Client: The target is a TetR/AcrR family transcriptional regulator C-terminal domain-containing protein from Rhizobium leguminosarum: MDPLETLVHVAPILLSMLLGDKAISLNRAAAADESGELGATIAAAGRDSVFPLIEKMIGRGLETAALAAPPAGVAAEWFLSLLIGDLQIRRVNRTLPEPSDENIRARAAAAMSAFGKLCGA

The starting nanobody, numbered sequentially, is: QVQLVESGGGLVQPGGSLRLSCAASGFTLDSKWMGWFRQDPGKEREFVAALLASFDLTAYADSVKGRFTISRDNAKNTLYLQMNNPKPEDTAVYYCARARGSERPREPSYYAYWGQGTQVTVSS

Co-folded model of the target and the binder:
Amino acid sequence: MDPLETLVHVAPILLSMLLGDKAISLNRAAAADESGELGATIAAAGRDSVFPLIEKMIGRGLETAALAAPPAGVAAEWFLSLLIGDLQIRRVNRTLPEPSDENIRARAAAAMSAFGKLCGA
Amino acid sequence: QVQLVESGGGLVQPGGSLRLSCAASGFTLDSKWMGWFRQDPGKEREFVAALLASFDLTAYADSVKGRFTISRDNAKNTLYLQMNNPKPEDTAVYYCARARGSERPREPSYYAYWGQGTQVTVSS
């Protein structure tokens, strides 16, 4: 499956996992851990493992489309920022309930559209 | 059954405008490139523009940038090509096409499905 096509399928799954009760409970525990060890463990198992895959998908997708774009790492940071925004913090602070599947899909679709406009500008 | 039906072609004066439509059926405009190509008799198909609908990501041939705009209407499952300020060299049969995936939108060989074409003639 092509990189950008794969990203279309992966994005809502990733967002759902990041905003789910299990991920949010871990983030609350990590924020309270003064040693920082739990935070480092969560980062290593999560973001540090996932980010390179997202970066690779975006980089290959933009390259094969022959689009002038920022370096793949910057583009991946843009995409993830549009996808996640402040939603995890709002979940951690209990100011946002767990979103529905429909909310997840709509957010992912909006992020993909905004990202494409940034890369095509 | 994947089908693509172009319409909206015809005669247009230089500096005018014309909008081509591509009605799609058998799939939704989504994660695969949709493209517009054009062809003169005896020549190979030339890339004009492409849209990856899931990302609203567009690509244009240098010869049409700033003059042509690709867009879509998801409710009608229809792709458009707005041709502003056409020139005589834009005269061609225009084809709508759907790619195999999300790569190489400029390459005709990457496109699996093609419409029958619509003639655009820009008067001299």

Consultant: Every structure and binding outcome here is a computer prediction rather than a measurement.

Client: What happens with W to V at position 33 and F to W at position 55?

Consultant: Predicted binding is much weaker, with no reliable pose. In the starting nanobody, W33 in CDR1 touches target A65, while F55 in CDR2 nestles among target L4, L7, V8, M112 and F115. Lost bulk at 33 or crowding at 55 could be responsible.

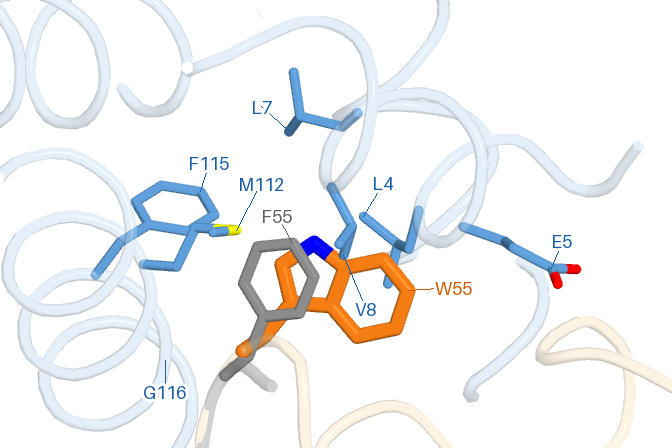
F to W at position 55, overlaid on the earlier pose near target L4, V8 and F115, with the old side chain gray, the new orange and target residues blue. The close-ups each come from a single predicted structure, whose polar contacts are dashed; only those that persist from model to model count as bonds in the text.

Client: What about L to F at position 57 with G to F at position 101?

Consultant: This candidate underperforms badly in silico and lacks a dependable pose. Binder L57 lies against target L67, G116 and C119, and G101 in CDR3 grazes target D2 and E5. Either ring may be too large.

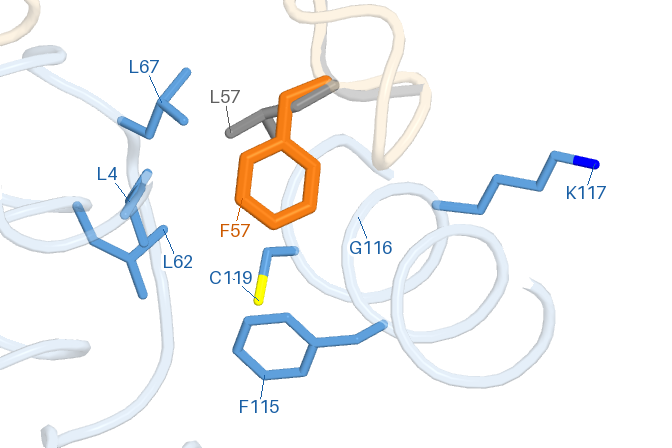
L to F at position 57, overlaid on the earlier pose near target L67, G116 and C119.

Client: And S to D at position 54 with G to S at position 101?

Consultant: Predicted binding is far weaker, and placement is uncertain. Binder S54 skims target V8, A109, M112 and S113, mostly nonpolar surroundings that may disfavor a charge. Losing glycine's flexibility could also matter.

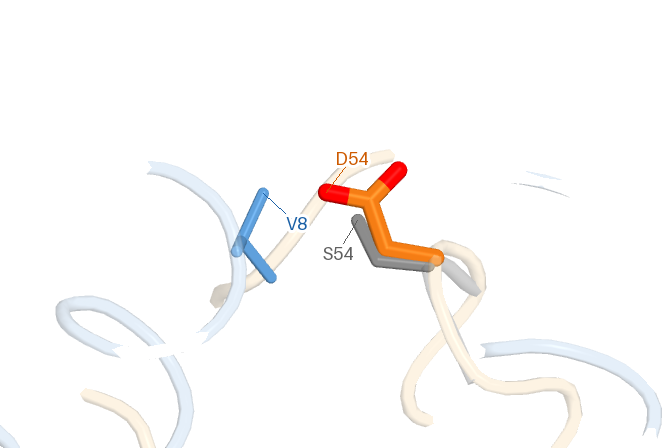
S to D at position 54, overlaid on the earlier pose near target V8.

Client: How does S to Y at position 31 fare?

Consultant: It underperforms the starting design heavily in silico. The small CDR1 serine rests against target E5 and V8, and tyrosine leaves no trustworthy pose to explain the loss.

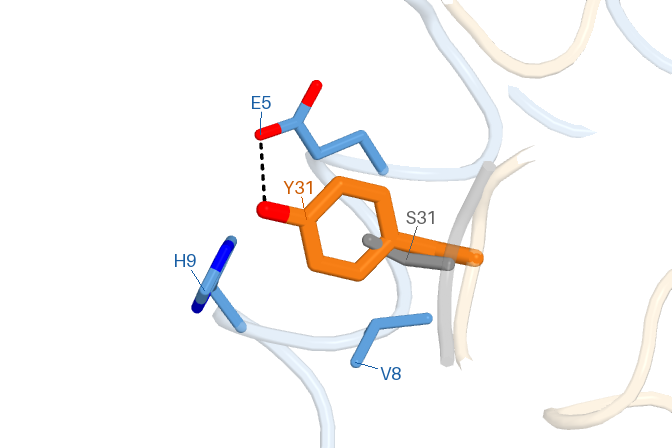
S to Y at position 31, beside target E5, V8 and H9.

Client: What about L to V at position 52?

Consultant: Predicted binding is much weaker, without a settled pose. Binder L52 meets target L4, and shortening it may loosen that nonpolar contact in this setting.

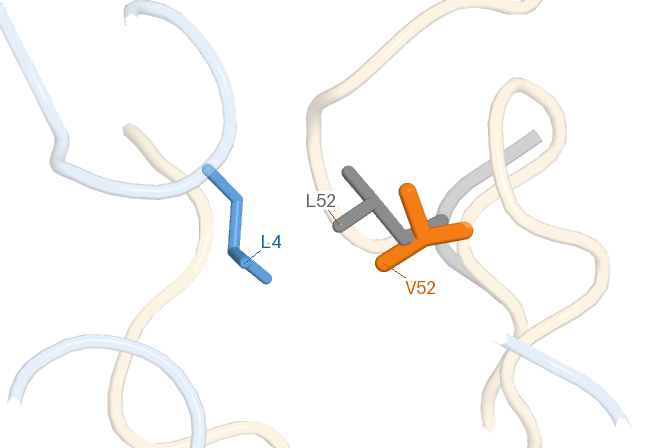
L to V at position 52, beside target L4.

Client: And L to F at position 52 with Y to D at position 110?

Consultant: The pair underperforms in silico. Binder F52 still reaches target L4, but replacing Y110 in CDR3 removes a hydrogen bond to target D2, and aspartate might repel that acid. Binder D56 also loses target K117. Neither mutation can be singled out.

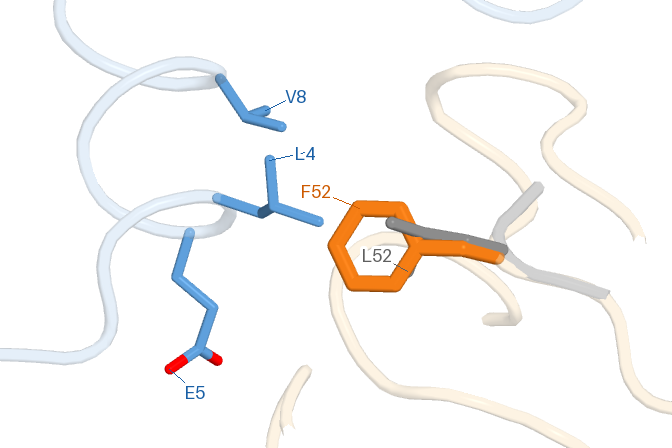
L to F at position 52, beside target L4, E5 and V8.

Client: What does S to A at position 54 do?

Consultant: It outperforms the starting design in silico and becomes the current lead. Alanine skims the same target residues as serine, while binder L57 loses target C119, so the contacts do not explain the gain. Shedding a hydroxyl may suit these largely nonpolar surroundings.

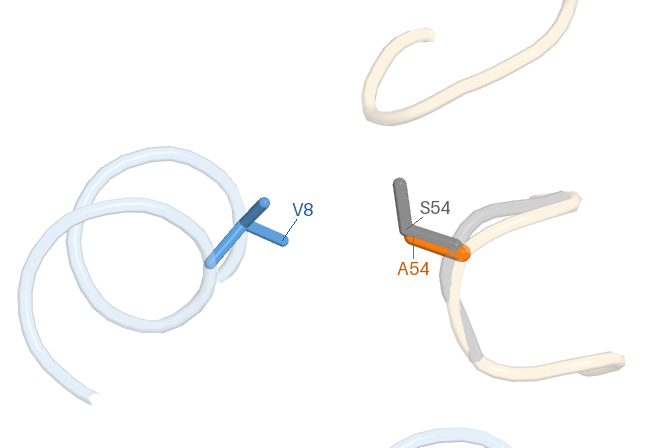
S to A at position 54, beside target V8.

Client: With A54 in place, what about S to Y at position 31?

Consultant: Predicted binding is far weaker than for the current lead. Serine's contacts with target E5 and V8 again give way to an unresolved pose.

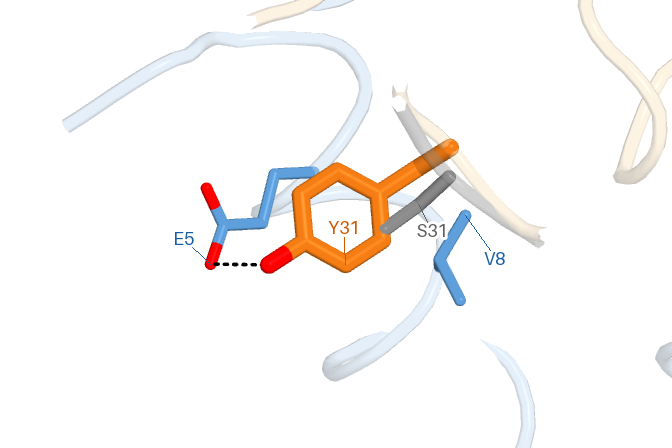
S to Y at position 31, near target E5 and V8.

Client: How about L to I at position 57?

Consultant: It underperforms sharply in silico. Isoleucine still touches target L67 and G116, but binder L52 loses target L4, and binder R106 loses its hydrogen bond to the backbone of target A65. Branching nearer the backbone may shift the fit.

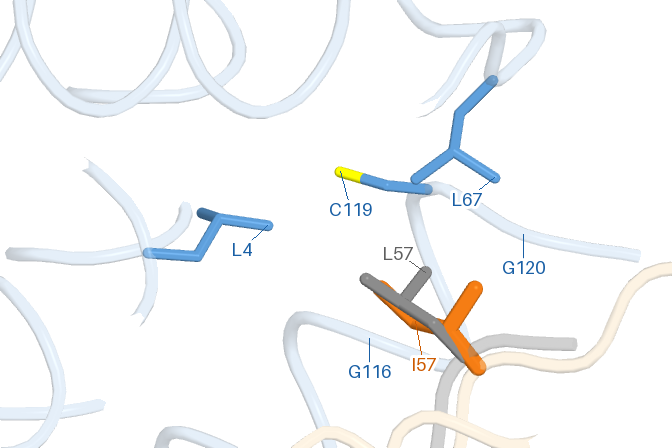
L to I at position 57, beside target L67 and G116.

Client: And L to R at position 57?

Consultant: Predicted binding is much weaker, with no credible pose. A long, charged side chain probably suits leucine's spot against target L67 and G116 poorly.

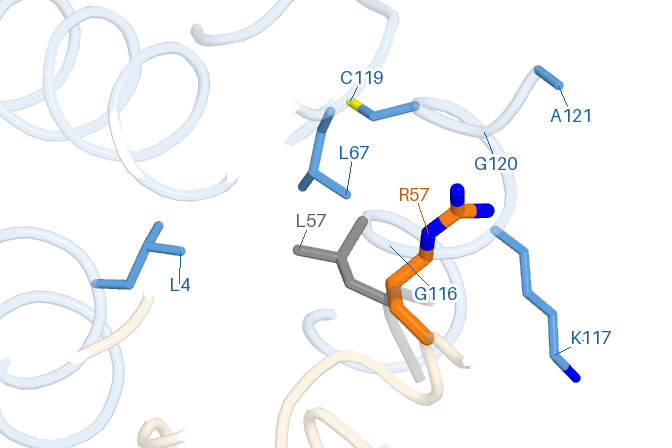
L to R at position 57, near target L67, G116 and K117.

Client: What about L to S at position 57?

Consultant: This also underperforms greatly in silico, with placement unclear. Serine is likely too small and polar to replace leucine's hydrophobic contact with target L67.

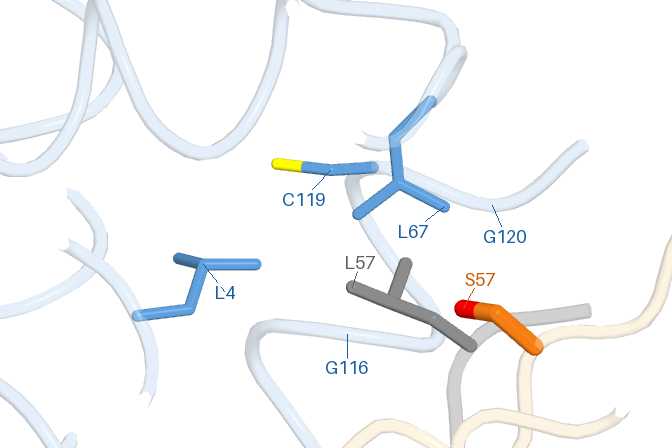
L to S at position 57, near target L67 and G116.

Client: What comes of S to W at position 102?

Consultant: Predicted binding is far weaker, and no convincing pose emerges. Binder S102 in CDR3 hydrogen bonds with target D2 and the backbone of target E5. Such a close polar fit may leave no room for tryptophan.

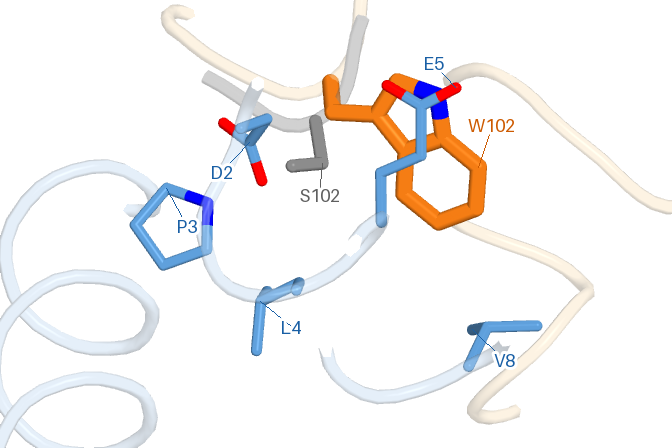
S to W at position 102, beside target D2, L4 and E5.

Client: And S to I at position 31 with S to T at position 102?

Consultant: Together they underperform by a wide margin in silico. Binder I31 keeps target E5 but loses V8. Binder T102 bonds to target D2 but drops the bond to E5's backbone. Binder L52 and R106 also lose contacts with target L4 and A65, respectively. Either mutation could be the cause.

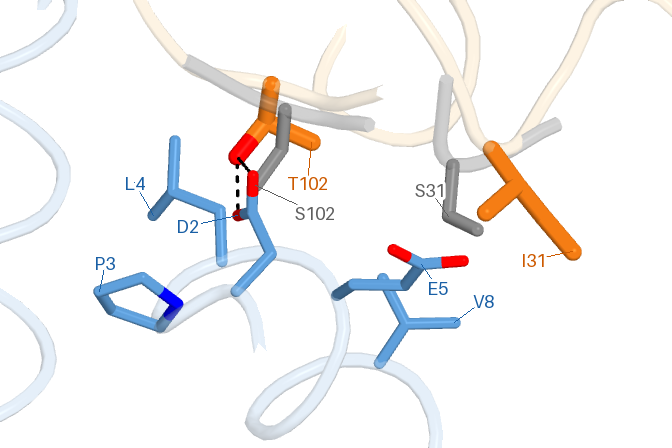
S to I at position 31 and S to T at position 102, near target D2, L4, E5 and V8.

Client: How does S to H at position 31 do?

Consultant: Predicted binding is weaker. Histidine keeps serine's contacts with target E5 and V8 and adds a hydrogen bond to E5, so the contacts leave the decline unexplained.

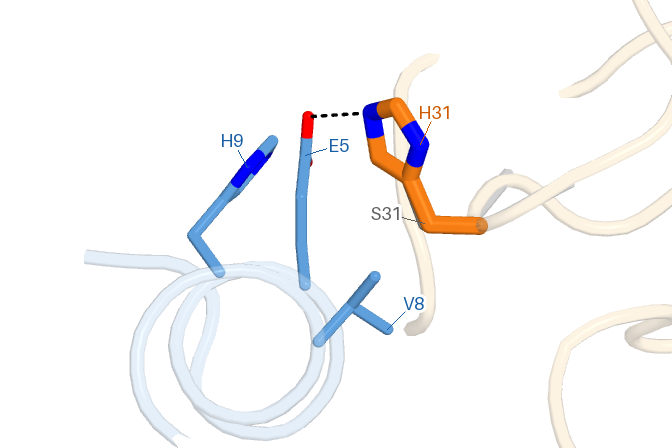
S to H at position 31, beside target E5, V8 and H9.

Client: What about R to V at position 104 with R to K at position 106?

Consultant: The candidate underperforms severely in silico, with no reliable pose. In the current lead's CDR3, R104 makes a backbone-to-backbone hydrogen bond with target T64, and R106 bonds to the backbone of target A65. Valine might reshape the loop, or lysine might not reproduce arginine's bond.

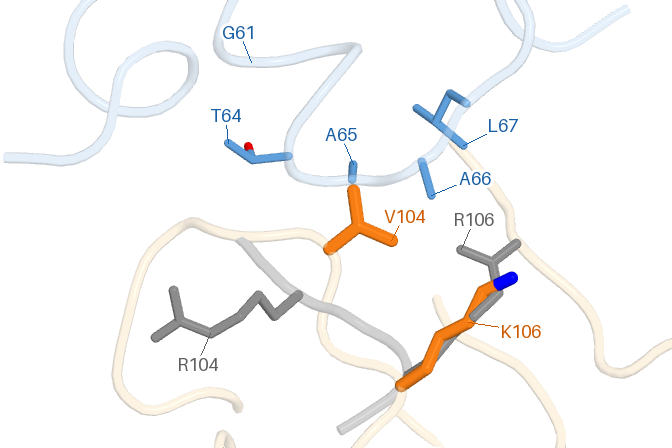
R to V at position 104 and R to K at position 106, overlaid on the earlier pose near target T64 and A65.

Client: And A to V at position 54 with G to R at position 101?

Consultant: Predicted binding is much weaker, and the pose is undetermined. Binder A54 only brushes the target around V8 and M112, as G101 does at target D2 and E5. Either site may lack room for more bulk.

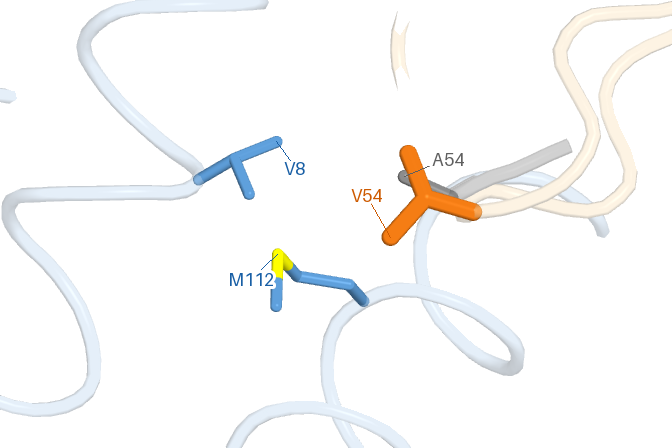
A to V at position 54, near target V8 and M112.

Client: What about S to Y at position 31 together with L to V at position 52?

Consultant: This pair outperforms the current lead in silico and replaces it, retaining A54. Binder Y31 trades target V8 for D2 and L4 and hydrogen bonds to target E5, while V52 keeps target L4. Binder L57 regains target C119, and T58 forms a backbone bond with target A121, although binder K32 loses its salt bridge to target E5.

Each mutation underperforms separately, so valine may make room for tyrosine around target L4. That is an inference, and V52 alone appears only without A54.

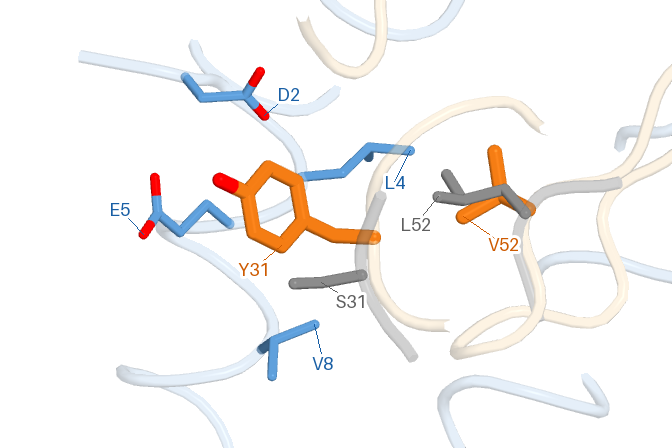
S to Y at position 31 and L to V at position 52, around target D2, L4, E5 and V8.

Client: On that lead, what about F to M at position 55?

Consultant: Predicted binding is far weaker. Methionine keeps most of phenylalanine's target neighbors and adds G116, but loses L7, while binder Y31 and V52 both lose target L4. The rigid ring may hold this hydrophobic cluster together better than a flexible chain.

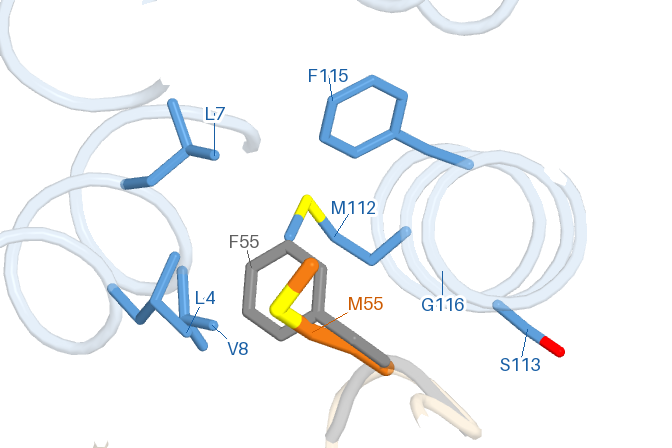
F to M at position 55, among target L4, L7, V8, M112 and F115.

Client: Which design is best overall?

Consultant: The one carrying Y31, V52 and A54, which has a confidently modelled interface and far outperforms the start in silico: QVQLVESGGGLVQPGGSLRLSCAASGFTLDYKWMGWFRQDPGKEREFVAALVAAFDLTAYADSVKGRFTISRDNAKNTLYLQMNNPKPEDTAVYYCARARGSERPREPSYYAYWGQGTQVTVSS

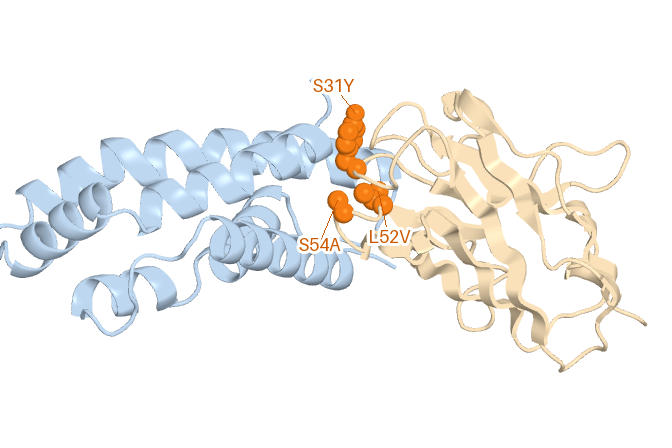
The final complex, with the target pale blue, the binder pale orange and side chains differing from the start as orange spheres.

Client: What does this target want from a binder?

Consultant: The predictions favor a hydrophobic CDR2, with phenylalanine at 55 against target L4, L7, V8, M112 and F115, and leucine at 57 against target L67, G116 and C119. They prefer alanine at 54, and tyrosine at 31 paired with valine at 52 around target L4.

Polar contacts border this patch: binder D56 bonds to target S113, S102 to target D2 and L4's backbone, and R104 and R106 to target T64 and A65.

The predictions disfavor replacing binder F55 or L57, enlarging S102, or introducing Y31 or V52 alone. Keeping G101 and both CDR3 arginines looks prudent, though that evidence comes only from paired mutations.